# A helical minibinder against a TetR-type protein

Target, an HTH tetR-type domain-containing protein from Pseudomonadota: MEIARGIISAKGLRSLKVRDVAEAAGCSIGSVYNEFGDFDGVILTVNRETVQALTARLRGVPAEDPVRQLYGLAETYLDFFAAHANLLRSLFEHRMEDDRPYPDDILQMVMDAFALMHPPLVRLLPDADDVKIALLSRTLFSAVHGIISLGLEERMVAVPSQMLRQQIEQFVDTHLRGLGILPVGAPLSR

Starting binder: MTKKERRKAEAIRELRKAAKKLVELRDKVSGSSEFMYRIFAQYEARENGVTKKEFRKIMREAKK

Modelled complex:
């Protein structure tokens, strides 16, 4: 298990082979399949750990001030992505064989991580219904994730990696001012 | 039909649409976009009573 995580972390999901896991662990290929079921089981085990680690970091963000909480969530996601890019890409790139649904646990873990944005948004927008909160959550995630993924992959129009934190903070700040949560024209509050 | 049965029937129709879109978009969008779209589709279907068997059948049907 730790070996499969190490391979994905260093070389990416496409480099993962059951034979290499077995060889590094000093066991047979059959023993790897007995432990994990199939190749999806190996990848799902690593991906569960990745989501658990990300979620633990996101839950550690202080929740006293909902504005600060939103900044902290975005910055924590950036820091995690920067440190564990191949592990996060493995989560996004994995496709279940044979159109099998994702197991309930990983489905719920991903949704629970995403939902961490909901409480601060509800506190800041008490008149917003569930549809508006969900749409805003998707908008903020999509924008922040897009900036980070392009920047860390050095894509053609990407924000330079050394500017990612500043530009993500400024994006979140500007968006909150546009929503009327923060006053227009006030200096960036950190 | 009951309110719950109507919600499940609607969820099945929406999942069929989502499954067709996933087939159309396969290998044409980023992996994170496809993953999140599939996760949201599966979660919504589950919350409205679509079983894993039904989900898999609908996903397979969309590939035909």
């Amino acid at each position: 298990m730790e070996i499969a995580r190490g391979i994905i972390s260093a070389k990416g999901l496409r480099s993962l082979k059951v034979r290499d896991v077995a060889e590094a662990a000093g066991c047979s290929i059959g023993s790897v399949y007995n432990e994990f079921g199939d190749f999806d089981g190996v990848i799902l085990t690593v991906n569960r750990e990745t989501v658990q680690a990300l979620t633990a970091r996101l839950r550690g963000v202080p929740a006293e001030d909902p504005v600060r909480q939103l900044y902290g969530l975005a910055e924590t996601y950036l820091d995690f992505f920067a440190a564990h890019a191949n592990l996060l890409r493995s989560l996004f790139e994995h496709r279940m064989e044979d159109d099998r649904p994702y197991p309930d646990d990983i489905l719920q873990m991903v949704m629970d991580a995403f939902a961490l944005m909901h409480p601060p948004l509800v506190r800041l927008l008490p008149d917003a219904d569930d549809v508006k909160i969900a749409l805003l959550s998707r908008t903020l995630f999509s924008a922040v994730h897009g900036i980070i993924s392009l920047g860390l992959e050095e894509r053609m129009v990407a924000v330079p990696s050394q500017m990612l934190r500043q530009q993500i903070e400024q994006f979140v700040d500007t968006h909150l001012r546009g929503l009327g949560i923060l006053p227009v024209g006030a200096p960036l509050s950190r | 039909m009951t309110k719950k049965e109507r919600r499940k029937a609607e969820a099945i129709r929406e999942l069929r649409k989502a499954a067709k879109k996933l087939v159309e978009l396969r290998d044409k969008v980023s992996g994170s976009s496809e993953f999140m779209y599939r996760i949201f589709a599966q979660y919504e279907a589950r919350e409205n009573g679509v079983t894993k068997k039904e989900f898999r059948k609908i996903m397979r049907e969309a590939k035909k």

The site combines a largely hydrophobic helical surface, including Leu91, Phe92, Leu107, Val110, Met111 and Phe114, with a loop carrying Arg95, Asp98, Asp99, Arg100, Pro101 and Tyr102. The binder lays helix 2 across this surface and helix 3 against the loop. It has 64 residues, so all higher numbers belong to the target.

Every structure and effect described here is computed, not measured. Each design is compared with the reference, the best design so far, initially the starting binder.

## Ile39→Pro and Tyr43→Trp

In this model, Ile39→Pro with Tyr43→Trp appears to leave the binder far worse at binding the target. Both original residues lie in helix 2 and touch the target's Leu107 and Met111. The variant has no reliable placement, but a mid-helix proline removes a backbone hydrogen bond and may distort this face.

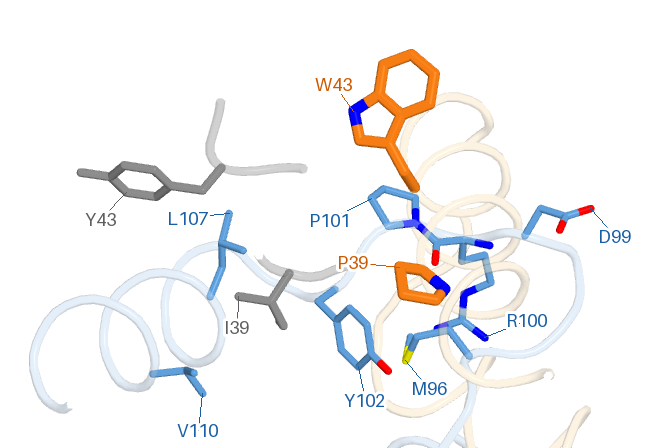
Ile39→Pro and Tyr43→Trp overlaid on the reference pose near target Tyr102 and Leu107, with old side chains gray, new ones orange and target residues blue. Here and below, any dashes link polar atoms that lie close in one sampled model; the description keeps to bonds found in a majority of the models.

## Phe35→Met and Phe40→Trp

When Phe35→Met and Phe40→Trp are introduced, the predicted complex is weaker. In helix 2, Phe35 nestles among the target's Leu91, Phe92, Tyr102 and Val110, while Phe40 meets Met111, Phe114 and Arg138. The new arrangement is uncertain. Both replacements remain hydrophobic, suggesting that shape matters at one or both positions.

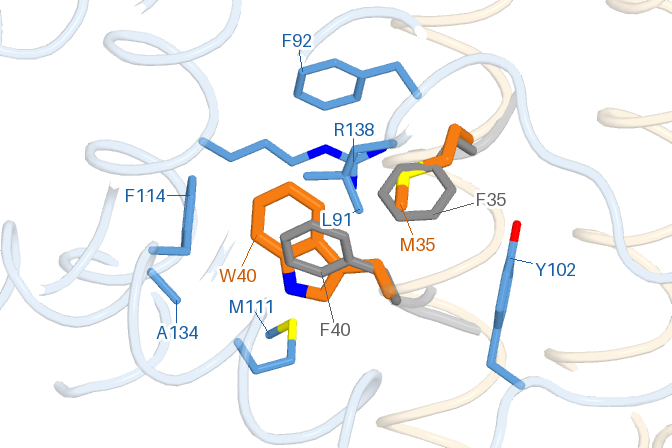
Phe35→Met and Phe40→Trp with target Leu91, Phe92, Met111 and Phe114.

## Phe40→Val and Arg46→His

Should Phe40→Val and Arg46→His be made, predicted recognition of the target will deteriorate. Arg46, further along helix 2, forms a salt bridge with the target's Asp104 and a hydrogen bond with Gln108. Histidine is shorter and mostly neutral, and valine lacks phenylalanine's reach. Either could matter, though the model leaves the new contacts unresolved.

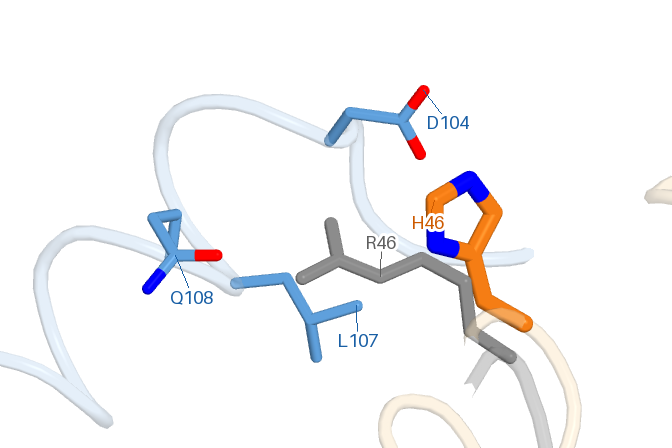
Arg46→His with target Asp104, Leu107 and Gln108.

## Phe35→Leu and Gln42→Arg

After Phe35→Leu and Gln42→Arg, the binder is predicted to show a large loss in affinity. Gln42, in helix 2, lies against the target's Pro101 and Leu107 and hydrogen-bonds to the Tyr102 backbone. Arginine may be too long for that space, and leucine may underfill the Phe35 site. No dependable pose emerges to test either idea.

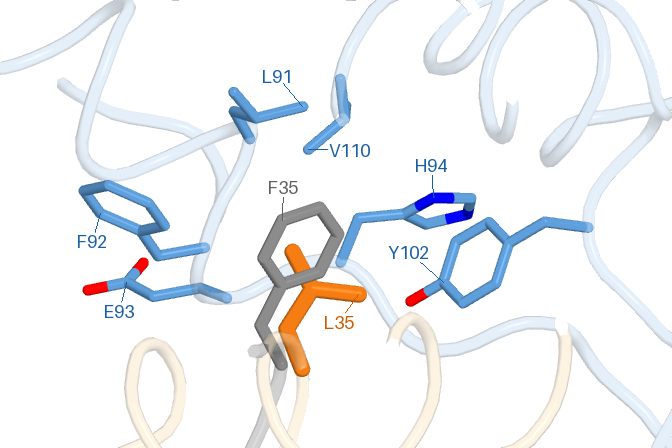
Phe35→Leu overlaid on the reference pose near target Leu91, Phe92 and Tyr102.

## Gly31→Ser, Phe35→Ala and Tyr43→Met

Together, Gly31→Ser, Phe35→Ala and Tyr43→Met make modelled binding much weaker. Gly31, at the start of helix 2, only grazes the target's Phe92. The other substitutions remove two aromatic rings from the hydrophobic face, a plausible cause of the loss, although the variant cannot be placed with confidence.

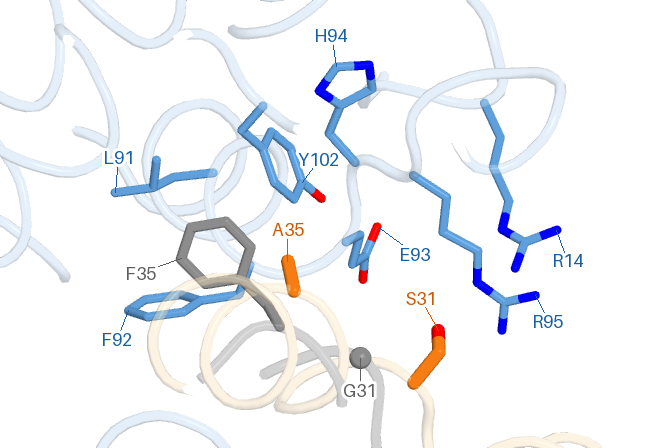
Gly31→Ser and Phe35→Ala with target Leu91, Phe92 and Tyr102.

## Phe55→Tyr and Arg56→Gln

Phe55→Tyr with Arg56→Gln is expected to improve binding. In helix 3, Tyr55 keeps the contact with the target's Pro101, and Gln56 preserves the hydrogen bond to the Asp98 backbone. Removing a positive charge beside the target's Arg100 may help, as may a new backbone hydrogen bond from binder Gly31 to Arg95. Both substitutions enter the reference, their contributions unseparated.

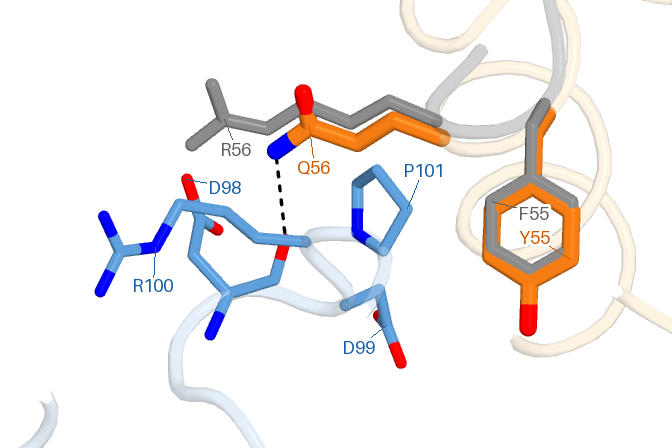
Phe55→Tyr and Arg56→Gln with target Asp98, Asp99, Arg100 and Pro101.

## Phe40→Tyr, Arg46→Lys and Gln56→Glu

In this model, Phe40→Tyr, Arg46→Lys and Gln56→Glu appear to leave the binder worse at binding. Tyr40 loses contact with the target's Phe114. Lys46 still touches Asp104 but, despite its charge, forms neither the salt bridge nor the bond to Gln108. Glu56 gives up the Asp98 backbone bond, perhaps because a carboxylate cannot donate hydrogen bonds. Any of these could contribute.

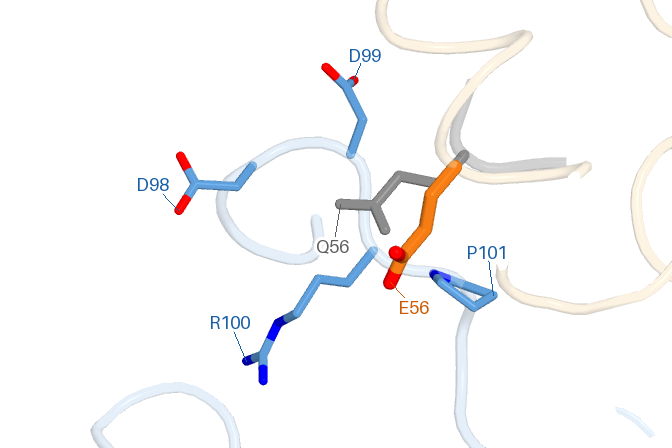
Gln56→Glu with target Asp98, Asp99, Arg100 and Pro101.

## Gln42→Asn, Tyr43→Leu and Lys63→Tyr

When Gln42→Asn, Tyr43→Leu and Lys63→Tyr are introduced, the modelled complex is far weaker, and its geometry uncertain. Asparagine may fall short of the target's Tyr102 backbone, and leucine offers less surface to Leu107 and Met111. At the end of helix 3, tyrosine cannot replace the salt bridge between Lys63 and the target's Asp99.

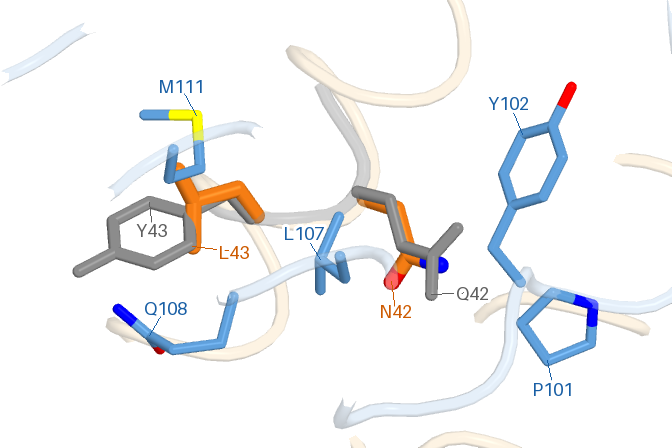
Gln42→Asn and Tyr43→Leu overlaid on the reference pose near target Tyr102, Leu107 and Met111.

## Gly31→Pro

Should Gly31→Pro be made, recognition is predicted to improve. Glycine's backbone bond to the target's Arg95 gives way to a ring resting on Phe92 and Glu93, and binder Asp27 regains a salt bridge with Arg95. Proline is well tolerated in a helix's first turn, where it needs no backbone NH, so it probably adds rigidity as well as contact surface. Pro31 joins the reference.

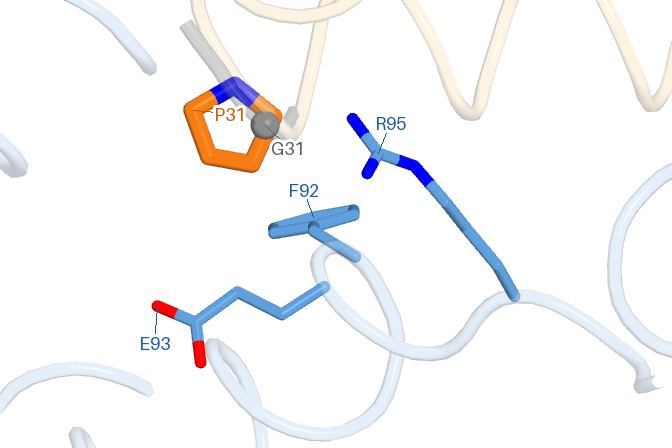
Gly31→Pro with target Phe92, Glu93 and Arg95.

## Phe35→Tyr and Arg38→Leu

After Phe35→Tyr and Arg38→Leu, computed affinity falls far below that of the reference. Arg38, in helix 2, lies against the target's Tyr102 and near the like-charged Arg95. Leucine removes that repulsion, but the pair yields no trustworthy pose. Tyr35 may be pushing a hydroxyl into nonpolar surroundings, or Arg38 may be useful despite its charge.

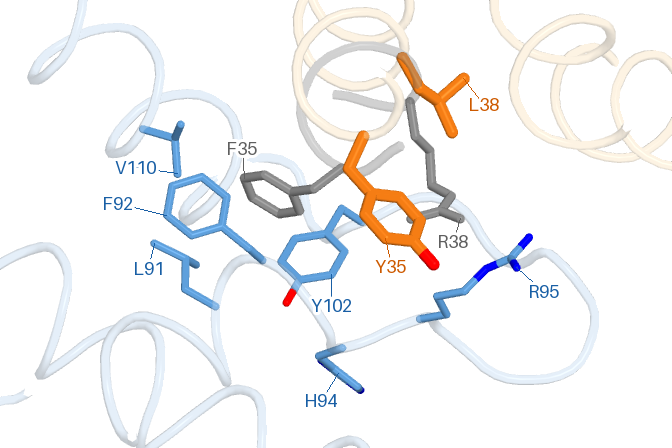
Phe35→Tyr and Arg38→Leu with target Leu91, Phe92, Arg95 and Tyr102.

## Ser32→Ala, Tyr43→Leu and Tyr55→Leu

Ser32→Ala, Tyr43→Leu and Tyr55→Leu make predicted binding much weaker. Early in helix 2, Ala32 still touches the target's Phe92 and His145 but lacks serine's hydrogen bond to the histidine. Leu43 keeps Met111 but loses Leu107, and Leu55 scarcely reaches Pro101. The salt bridge from binder Arg46 to Asp104 also disappears. These losses plausibly add up.

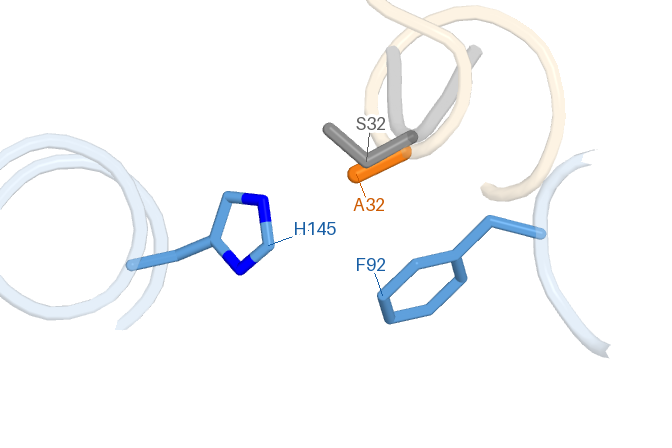
Ser32→Ala with target Phe92 and His145.

## Met59→Phe and Lys63→Arg

Met59→Phe with Lys63→Arg is expected to leave binding about as it is. In helix 3, Phe59 touches the target's Asp99 as methionine does. Arg63 keeps the Asp99 salt bridge and adds a hydrogen bond to the Asp98 backbone, but binder Gln56 loses its own bond there. Gains and losses may cancel, and neither substitution is retained.

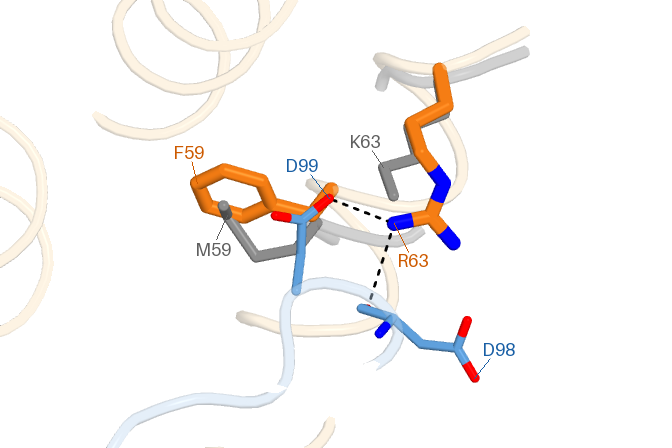
Met59→Phe and Lys63→Arg with target Asp98 and Asp99.

## Arg26→Ala and Gln56→Tyr

In this model, Arg26→Ala with Gln56→Tyr appears to leave the binder worse at binding. Arg26, in the loop before helix 2, touches the target's Arg95 despite their like charges. Alanine drops this contact, and the neighbouring Asp27 loses its salt bridge. Tyr56 spreads over the target's Asp99, Arg100 and Pro101 without bonding to Asp98. The lost polar interactions may outweigh the extra packing.

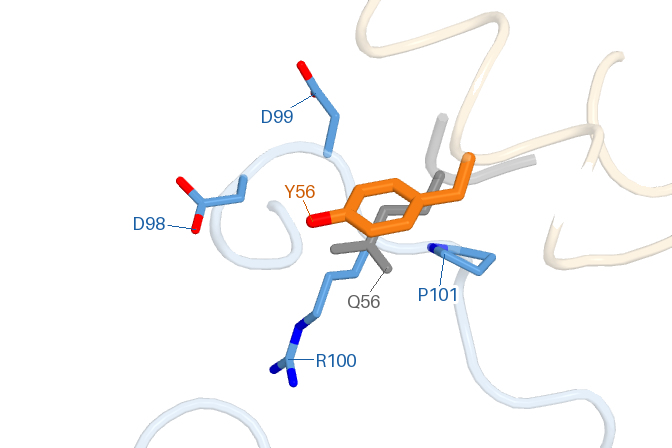
Gln56→Tyr with target Asp98, Asp99, Arg100 and Pro101.

## Arg26→Val, Phe40→Glu and Gln42→Lys

When Arg26→Val, Phe40→Glu and Gln42→Lys are introduced, the predicted complex is much weaker, with no well-defined pose. Glu40 could in principle pair with the target's Arg138, but it replaces a ring lying against Met111 and Phe114. Burying charge there, or at binder position 42, is probably costly.

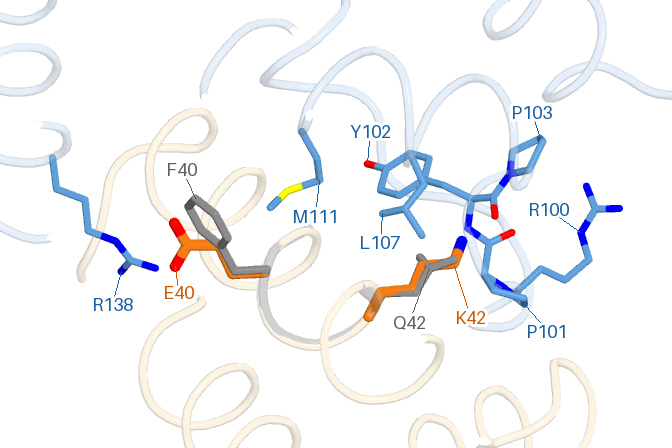
Phe40→Glu and Gln42→Lys overlaid on the reference pose near target Tyr102, Met111 and Arg138.

## Arg60→Lys

Should Arg60→Lys be made, modelled recognition will continue essentially unaltered. This helix 3 residue keeps its contact with the target's Asp99 and gains a salt bridge with Asp98. Exposed ion pairs often yield little because water competes for both partners, which may apply here. The reference keeps arginine.

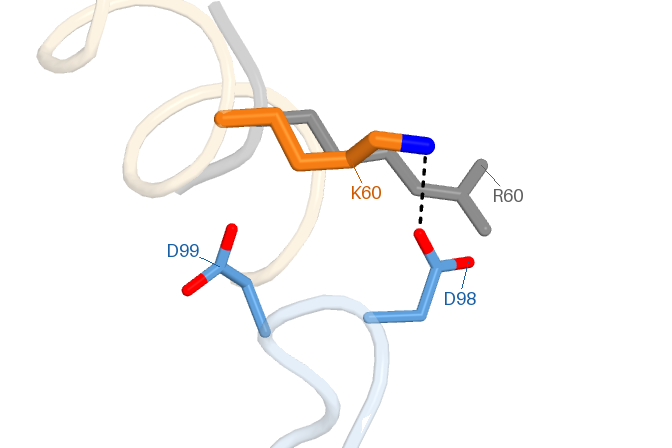
Arg60→Lys with target Asp98 and Asp99.

## Glu34→Asp, Phe35→Leu and Arg38→Gln

After Glu34→Asp, Phe35→Leu and Arg38→Gln, the binder shows a large predicted loss in affinity. Glu34, in helix 2, forms a salt bridge with the target's Arg95 that the shorter aspartate may not sustain. The variant's placement is unreliable, but it shares the loss of the Phe35 ring with several other poorly performing designs.

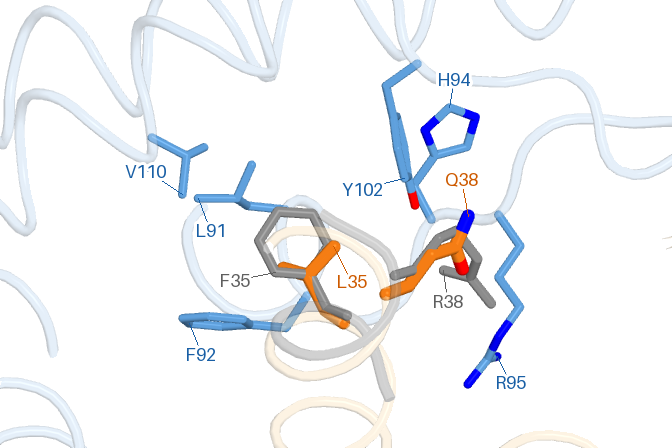
Phe35→Leu and Arg38→Gln with target Leu91, Phe92, Arg95 and Tyr102.

## Lys4→Ala, Gln56→Trp and Lys63→Arg

Lys4→Ala, Gln56→Trp and Lys63→Arg make computed binding stronger. Position 4, in helix 1, has no lasting target contact before or after. Trp56 covers the target's Asp98, Arg100 and Pro101 and keeps the Asp98 backbone bond, presumably through its indole NH. Arg63 bonds to that backbone too and pairs with both Asp98 and Asp99, while binder Arg38 gains a salt bridge with Asp99.

Since Arg63 brings no gain alongside Phe59, tryptophan is a plausible contributor, though its effect is not isolated. All three substitutions are carried forward.

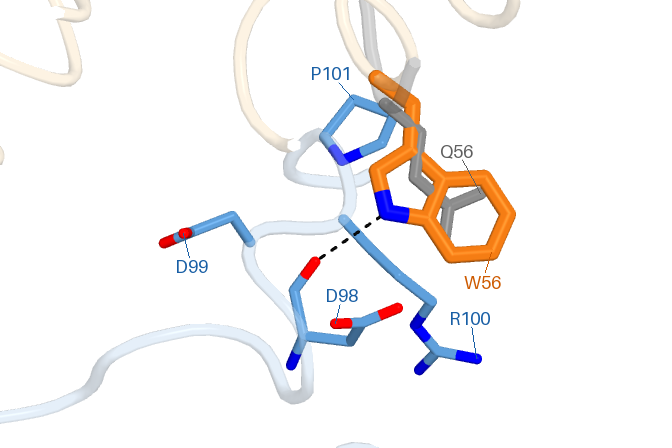
Gln56→Trp with target Asp98, Asp99, Arg100 and Pro101.

## Arg60→Lys alongside Trp56 and Arg63

Arg60→Lys is expected to leave binding about as it is in this background. Either side chain only brushes the target's Asp98, suggesting a peripheral position. The reference stands.

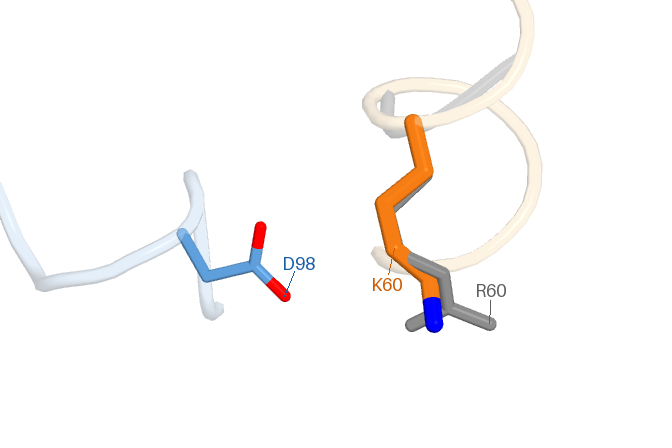
Arg60→Lys with target Asp98.

## What the target wants from a binder

The best design carries Lys4→Ala, Gly31→Pro, Phe55→Tyr, Arg56→Trp and Lys63→Arg. It has a confidently modelled interface and is predicted to bind far better than the starting binder.

Its sequence: MTKAERRKAEAIRELRKAAKKLVELRDKVSPSSEFMYRIFAQYEARENGVTKKEYWKIMREARK

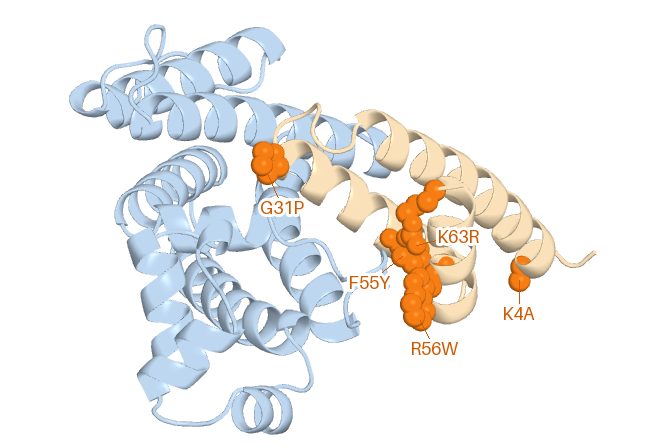
The whole final complex, with the target pale blue, the binder pale orange and side chains that differ from the start as orange spheres.

The predictions favor keeping the hydrophobic face of binder helix 2 intact: Phe35 against the target's Leu91, Phe92, Tyr102 and Val110, Ile39 and Tyr43 against Leu107 and Met111, and Phe40 against Met111 and Phe114. Around it they favor polar side chains of the right reach, with binder Ser32 meeting His145, Asp27 and Glu34 meeting Arg95, Gln42 meeting the Tyr102 backbone, and Arg46 meeting Asp104 and Gln108. Most of these positions change only in combination, so their individual importance is inferred.

The predicted gains come at the edges. Proline at binder position 31 is the one isolated improvement. Against the target's loop, the favored arrangement has an aromatic ring at 55, a large hydrogen-bond donor at 56 and a positive charge at 63, while 60 accepts arginine or lysine. The predictions argue against proline in the middle of helix 2, shrinking or charging its hydrophobic residues, and assuming that a chemically similar side chain will preserve a contact.